Designing a minibinder against an RnfH family protein

The target is an RnfH family protein from Undibacterium, and the sequence used may be a single domain of it. The site is a mostly helical surface with neighbouring loops and a little strand, mixing polar and hydrophobic side chains.

Target sequence: MDKQFMQRIKIELCYALPNASPVLIPLLVESGTKPQQVMAYLSAPQLNDVQSLLQNHSVWAVFGKKKNADYCLLEGDRLELCRPLIADPMSARRLRAKREHKSGKM

Starting binder, 82 residues: QSLVEVMEILRESGYFNFSKVKDEEERKERLRLLKEAFKLMKEKGLGYVSVFDDKFIEKNAENVANFLSAFYESEEFKELQQ

All structures and binding outcomes here are computed, and none is measured. Each step mutates the binder, beginning from the best design so far, and is compared with that design.

1. What does E75D do? It shortens an acidic side chain in helix 5, whose contacts are unknown because the starting binder cannot be placed reliably on the target. Predicted binding is stronger, and the mutation is kept. The binder now has a defined pose, but Asp75 makes no lasting contact with the target, so contacts do not explain the gain.

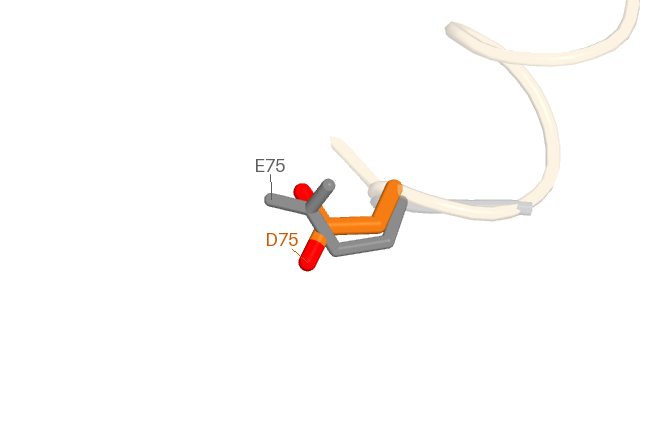
E75D, with the old side chain gray and the new one orange; target residues are blue in these close-ups, though none is near enough to appear here. Here and below, any dashes link polar atoms that lie close in one sampled model; only those that persist from model to model count as bonds in the text.

2. How does N60P fare? Asn60, in the loop before helix 4, hydrogen-bonds to the target's Glu30 and Tyr41. The variant is predicted to bind far more weakly and is discarded. It has no reliable pose, probably because proline cannot supply those hydrogen bonds and also constrains the backbone.

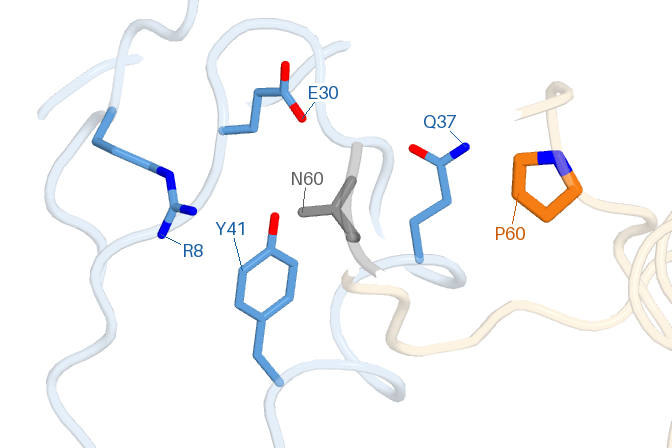
N60P overlaid on the earlier pose, near target Glu30 and Tyr41.

3. What follows from K20E + Y48P + K59E? Among the loop residues, Lys20 has no stable contact and Tyr48 grazes the target's Gln36; Lys59 in helix 3 forms a salt bridge with target Glu30. The design ranks far lower and is dropped. Its placement becomes uncertain. Putting a negative charge opposite Glu30 is a plausible cause, though it is not tested alone.

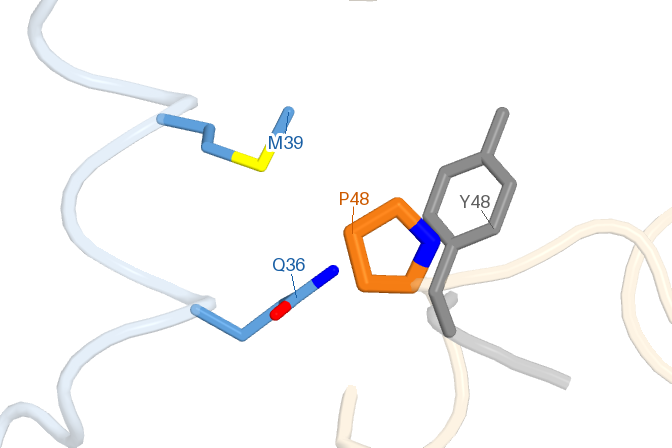
Y48P overlaid on the earlier pose, near target Gln36 and Met39.

4. What about F52N + F56H + A70F? Phe52 in a loop rests on target Gln37, Phe56 in helix 3 on Gln37, Ala40 and Tyr41, and Ala70 in helix 4 on Ala44 and Leu47. The set is predicted to be highly damaging and is rejected. No clear binding mode remains. Polar replacements for the phenylalanines may remove hydrophobic packing, and Phe70 may crowd the target.

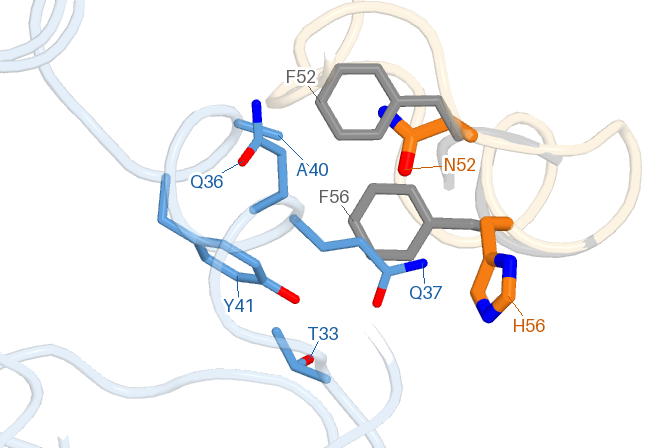
F56H and F52N overlaid on the earlier pose, near target Gln37, Ala40 and Tyr41.

5. Where does K59R + N63D + A70Q lead? Lys59 pairs with target Glu30, while in helix 4 Asn63 lies against target Ala40 and Tyr41, and Ala70 against Ala44 and Leu47. Predicted binding is much weaker, so the variant is set aside. The pose is lost. Arginine preserves the charge, so suspicion falls more on Asp63 and Gln70, which bring charge or polarity to largely nonpolar surfaces.

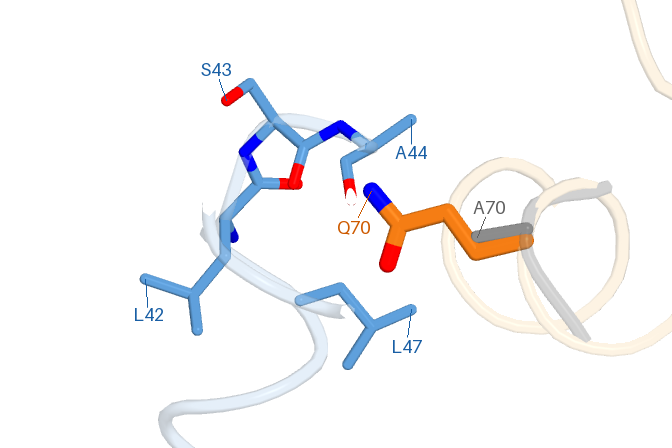
A70Q overlaid on the earlier pose, near target Ala44 and Leu47.

6. How does K59E + N60D + A70Q compare? Lys59 and Asn60 both engage target Glu30, Asn60 also bonds to Tyr41, and Ala70 meets Ala44 and Leu47. This design ranks far worse and is not kept. It cannot be positioned with confidence. The new carboxylates would be expected to repel Glu30, although Gln70 may contribute too.

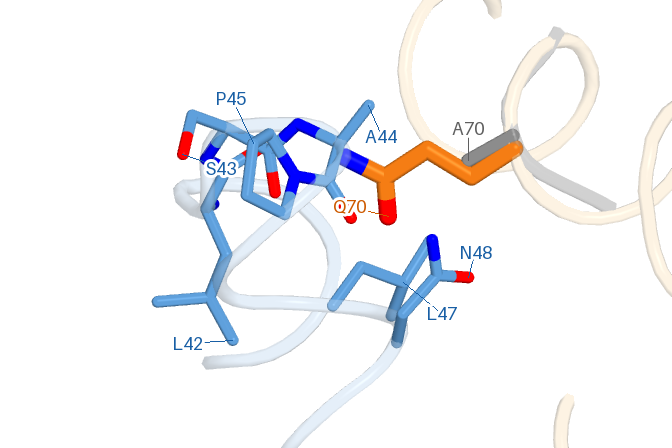
A70Q overlaid on the earlier pose, near target Ser43, Ala44 and Leu47.

7. What is the effect of Y48R + F52N + F56Y? Tyr48 brushes target Gln36, both phenylalanines lean on Gln37, and Phe56 also covers Ala40 and Tyr41. The variant is predicted to bind much more weakly and is dropped. No dependable complex forms in the model, perhaps because the aromatic patch loses the Phe52 ring and must accommodate a hydroxyl at 56.

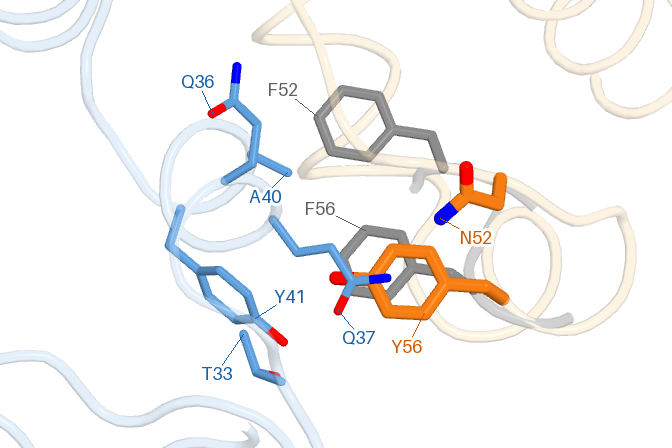
F56Y and F52N overlaid on the earlier pose, near target Gln37, Ala40 and Tyr41.

8. What happens with Y48P + V51F + F56Y? Tyr48 lightly touches target Gln36, and Phe56 covers Gln37, Ala40 and Tyr41. The loop residue Val51 sits against target Gln36 and Gln37, with a backbone hydrogen bond to the latter. The design ranks much lower and is discarded. Its pose is unresolved. Proline and a bulky ring could distort the loop, but Tyr56 may share the blame.

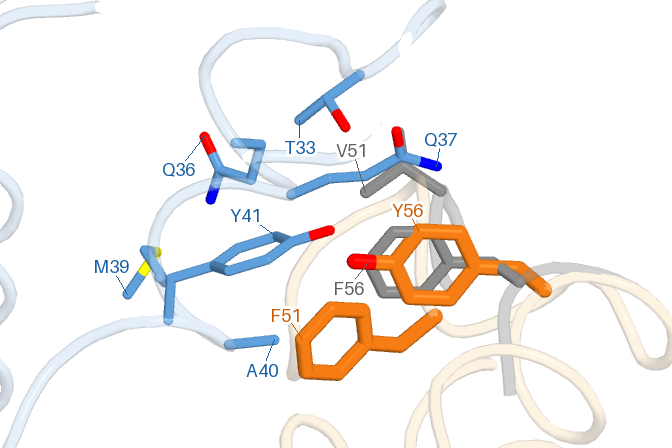
F56Y and V51F overlaid on the earlier pose, near target Gln36, Gln37 and Ala40.

9. How does Y48T + F56L + K59V turn out? Tyr48 skims target Gln36, Phe56 lies over Gln37, Ala40 and Tyr41, and Lys59 pairs with Glu30. Predicted binding is far weaker, and the mutations are abandoned. The binder has no settled position. Valine cannot form the salt bridge and leucine lacks a flat ring, and either loss could matter.

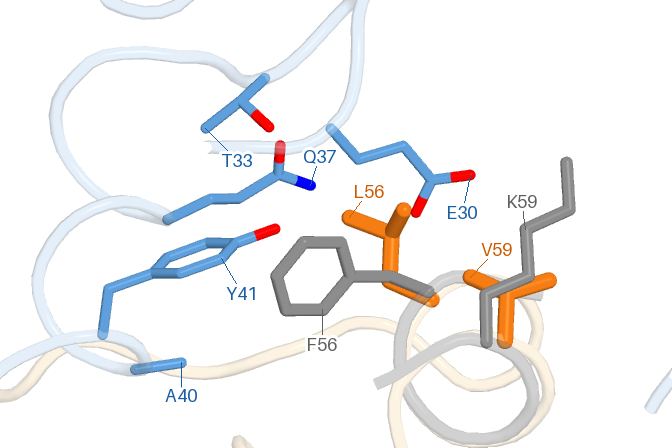
F56L and K59V overlaid on the earlier pose, near target Glu30, Gln37 and Tyr41.

10. What comes of V51L + F56N + A70L? Val51 contacts target Gln36 and Gln37, Phe56 contacts Gln37, Ala40 and Tyr41, and Ala70 contacts Ala44 and Leu47. The combination is predicted to be very damaging and is not retained. The modelled placement is unreliable. Trading Phe56 for a small amide is the sharpest chemical change and a likely culprit, though the leucines are not isolated.

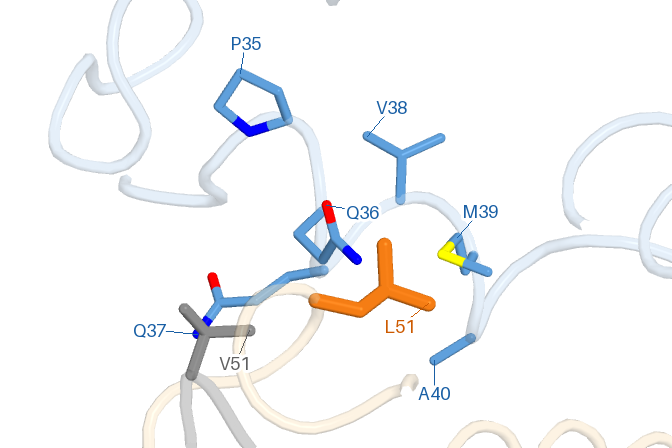
V51L overlaid on the earlier pose, near target Gln36 and Gln37.

11. What does R27Y + F52N + N60R bring? Arg27 in helix 2 has no persistent contact, Phe52 rests on target Gln37, and Asn60 bonds to Glu30 and Tyr41. The variant ranks far worse and is rejected. No pose stands out. Arginine may be too long to reproduce the bonds of Asn60, and the Phe52 ring is lost as well.

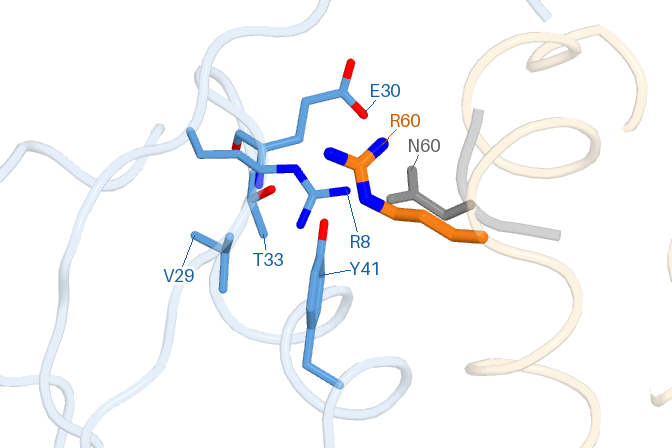
N60R overlaid on the earlier pose, near target Arg8, Glu30 and Tyr41.

12. How does A61P + F67Y + A70I fare? All are in helix 4: Ala61 makes no regular contact, Phe67 lies on target Met39, Ala40 and Leu47, and Ala70 on Ala44 and Leu47. The design is predicted to bind far more tightly and becomes the best design so far. Tyr67 stays on Met39 and Leu47 and adds a hydrogen bond to target Gln51. Ile70 keeps the partners of alanine, and the binder's Tyr48 now reaches target Leu54. The new bond and fuller hydrophobic packing probably help, and Pro61, still without a contact, may steady the start of the helix. Their shares cannot be separated.

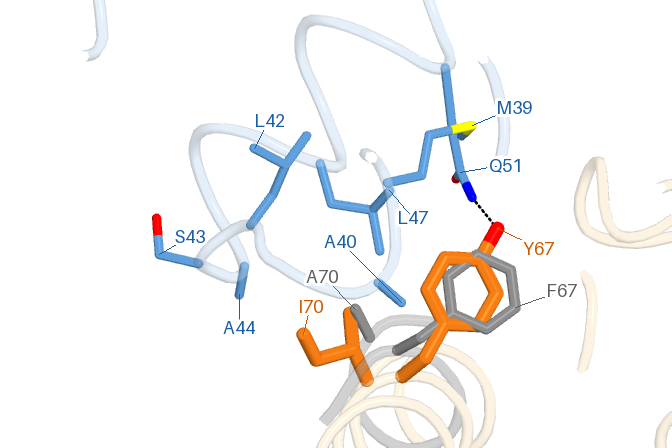
F67Y and A70I beside target Met39, Ala44, Leu47 and Gln51.

13. What about F52S + N60F + Y67F? Phe52 now touches target Gln37 and Ala40, Asn60 bonds to Tyr41, and Tyr67 lies on Met39 and Leu47 while bonding to Gln51. Predicted binding is much weaker, so the variant is dropped. The pose dissolves, plausibly because aromatic packing and side-chain hydrogen bonds are removed together.

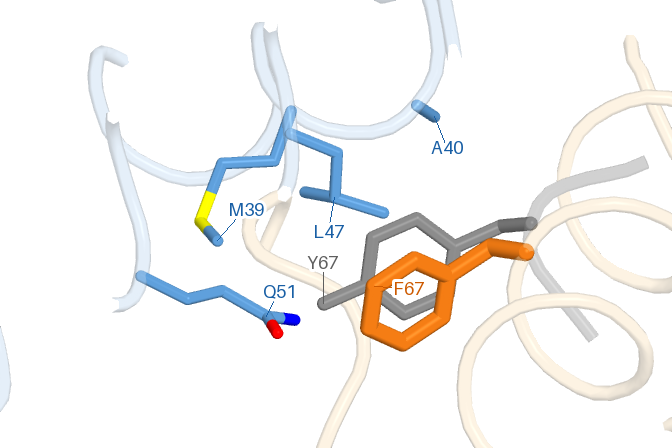
Y67F overlaid on the earlier pose, near target Met39, Leu47 and Gln51.

14. What results from F56M + Y67H + I70M? Phe56 contacts target Gln37 and Ala40, Tyr67 contacts Met39, Leu47 and Gln51, and Ile70 contacts Ala44 and Leu47. The design ranks far lower and is set aside. Its position on the target is uncertain. Histidine may fall short of Gln51, and flexible methionines may fit less snugly than a ring or a branched side chain.

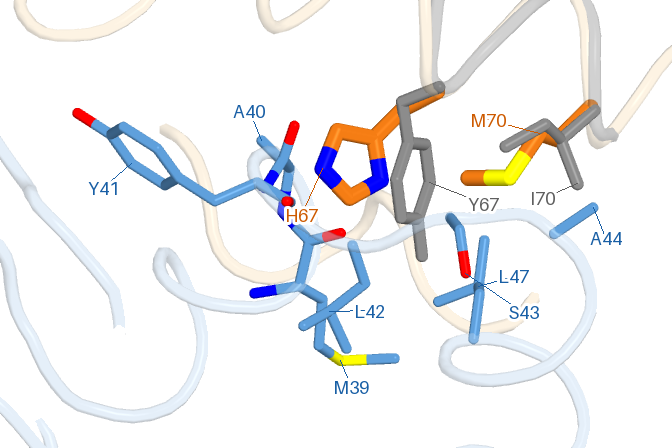
Y67H and I70M overlaid on the earlier pose, near target Met39, Ala44 and Leu47.

15. Where does S13K + V21I + V51L lead? Ser13 in helix 1 and Val21 in a loop have no lasting contacts; Val51 lies against target Gln36 and Gln37 and bonds to Gln37 through the backbone. The set is predicted to be advantageous and is carried forward. Leu51 makes backbone hydrogen bonds to both glutamines and nestles against target Gln36 and Ala69, while the binder's Ser50 gains hydrogen bonds to Gln36. Lys13 and Ile21 still make no steady contact, so a better seated loop is the likely explanation. This also suggests that the other mutations caused the loss in step 10.

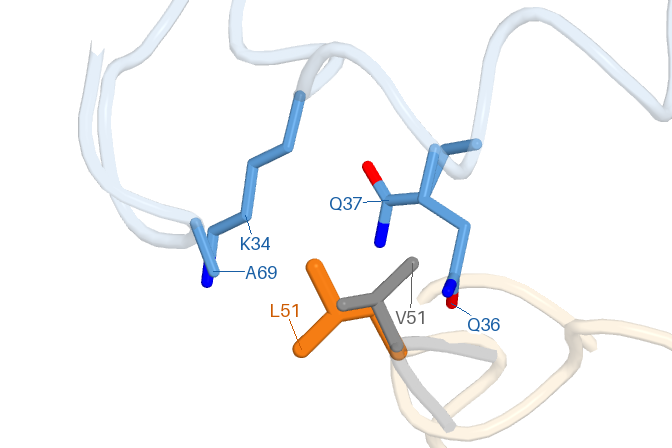
V51L beside target Gln36, Gln37 and Ala69.

16. What does V49A + D53Y + Y67F do? The loop residues Val49 and Asp53 graze target Gln36 and Gln37, respectively, and Tyr67 covers Met39, Ala40 and Leu47 and bonds to Gln51. The variant ranks much worse and is discarded. No trustworthy pose remains. Losing the tyrosine hydroxyl may contribute, but earlier designs held a pose with Phe67, so the loop changes are also suspect.

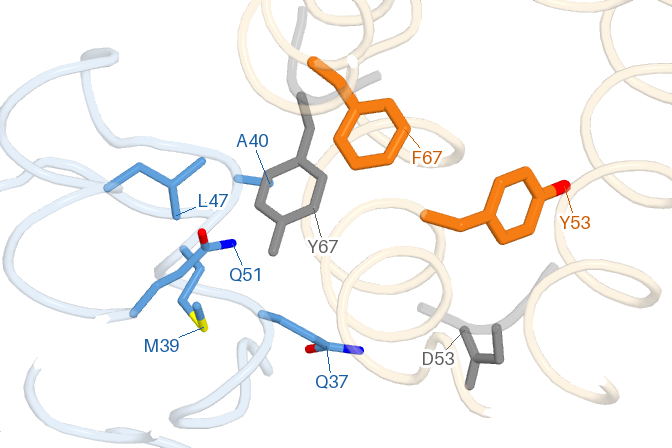
Y67F and D53Y overlaid on the earlier pose, near target Gln37, Leu47 and Gln51.

17. How does L51M + K59R + D75E compare? Leu51 engages target Gln36, Gln37 and Ala69, Lys59 pairs with Glu30, and Asp75 has no stable contact. Predicted binding is stronger, making this the best design so far. Met51 preserves the contacts of leucine, and Arg59 keeps the salt bridge while also reaching target Met6. That added packing may explain the gain, though it is not isolated. Glu75 makes no steady contact, and its return shows that the aspartate from step 1 is dispensable here.

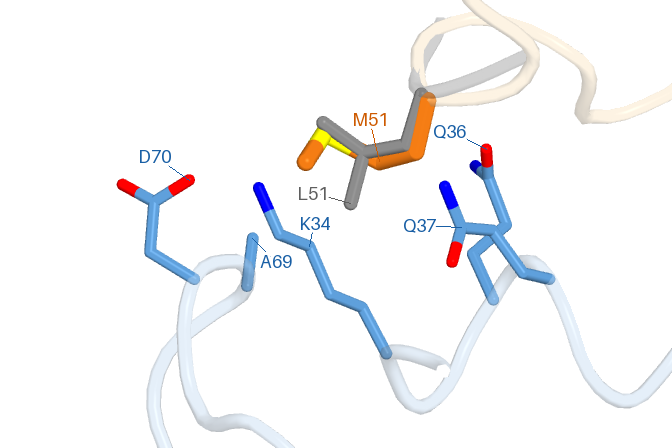
L51M beside target Gln36, Gln37 and Ala69.

18. What is the effect of F52Y? Phe52 rests on target Gln37 and Ala40. The variant is predicted to bind far more weakly and is rejected. Tyr52 keeps that packing, adds contact with target Gln36, and hydrogen-bonds to the backbone of Gln36 and Ala40. However, the binder's Tyr67 loses its bond to target Gln51. Fitting in the hydroxyl probably shifts the interface, so new hydrogen bonds need not mean a better design.

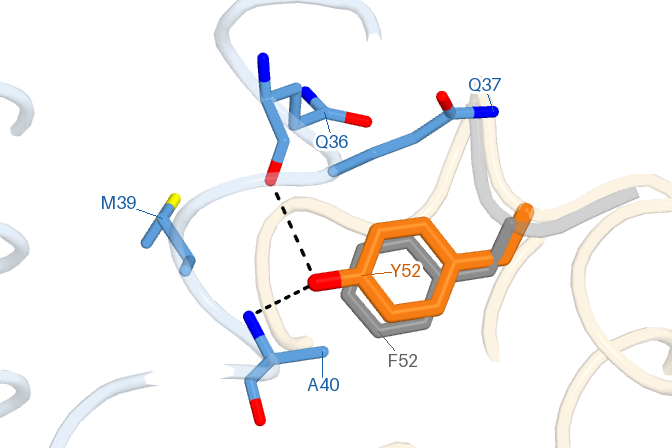
F52Y beside target Gln36, Gln37 and Ala40.

The best design overall comes from step 17. It ranks far higher than the start, has a confidently predicted interface, and carries S13K + V21I + V51M + K59R + A61P + F67Y + A70I.

Final binder: QSLVEVMEILREKGYFNFSKIKDEEERKERLRLLKEAFKLMKEKGLGYVSMFDDKFIERNPENVANYLSIFYESEEFKELQQ

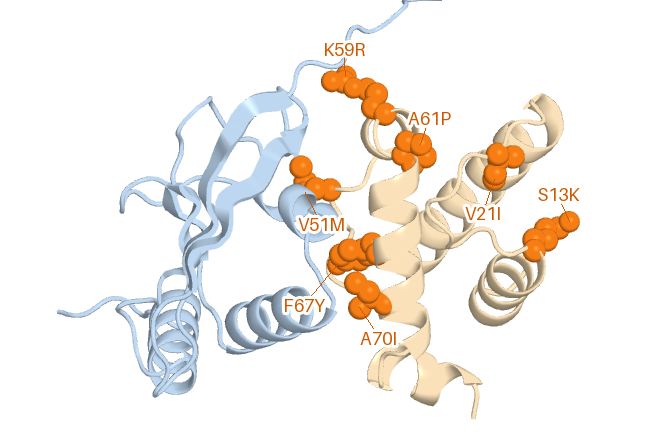
The whole final complex, with the target pale blue, the binder pale orange, and side chains that differ from the start as orange spheres.

The predictions favor a hydrophobic centre with polar anchors around it. On the binder, Phe52 and Phe56 cover the target's Gln37 and Ala40, with Phe56 and the neutral Asn63 also meeting Tyr41. Tyr67 lies across target Met39, Ala40 and Leu47 and bonds to Gln51, and branched Ile70 covers Ala44 and Leu47. Near target Glu30, the predictions favor a positive charge at binder position 59 and asparagine at 60, which also bonds to target Tyr41. In the binder's loop, Ser50 hydrogen-bonds to target Gln36, and methionine or leucine at 51 reaches Ala69 while making backbone bonds to Gln36 and Gln37. Binder Tyr48 extends the interface to target Met39, Gln51, Leu54 and Gln55.

The clearest things to avoid are proline at binder position 60 and tyrosine at 52, each predicted to be very damaging on its own. The predictions also disfavor acidic residues facing target Glu30, polar residues at binder positions 52 and 70, and any tested replacement of Phe56 or Tyr67, although that evidence comes only from combined mutations.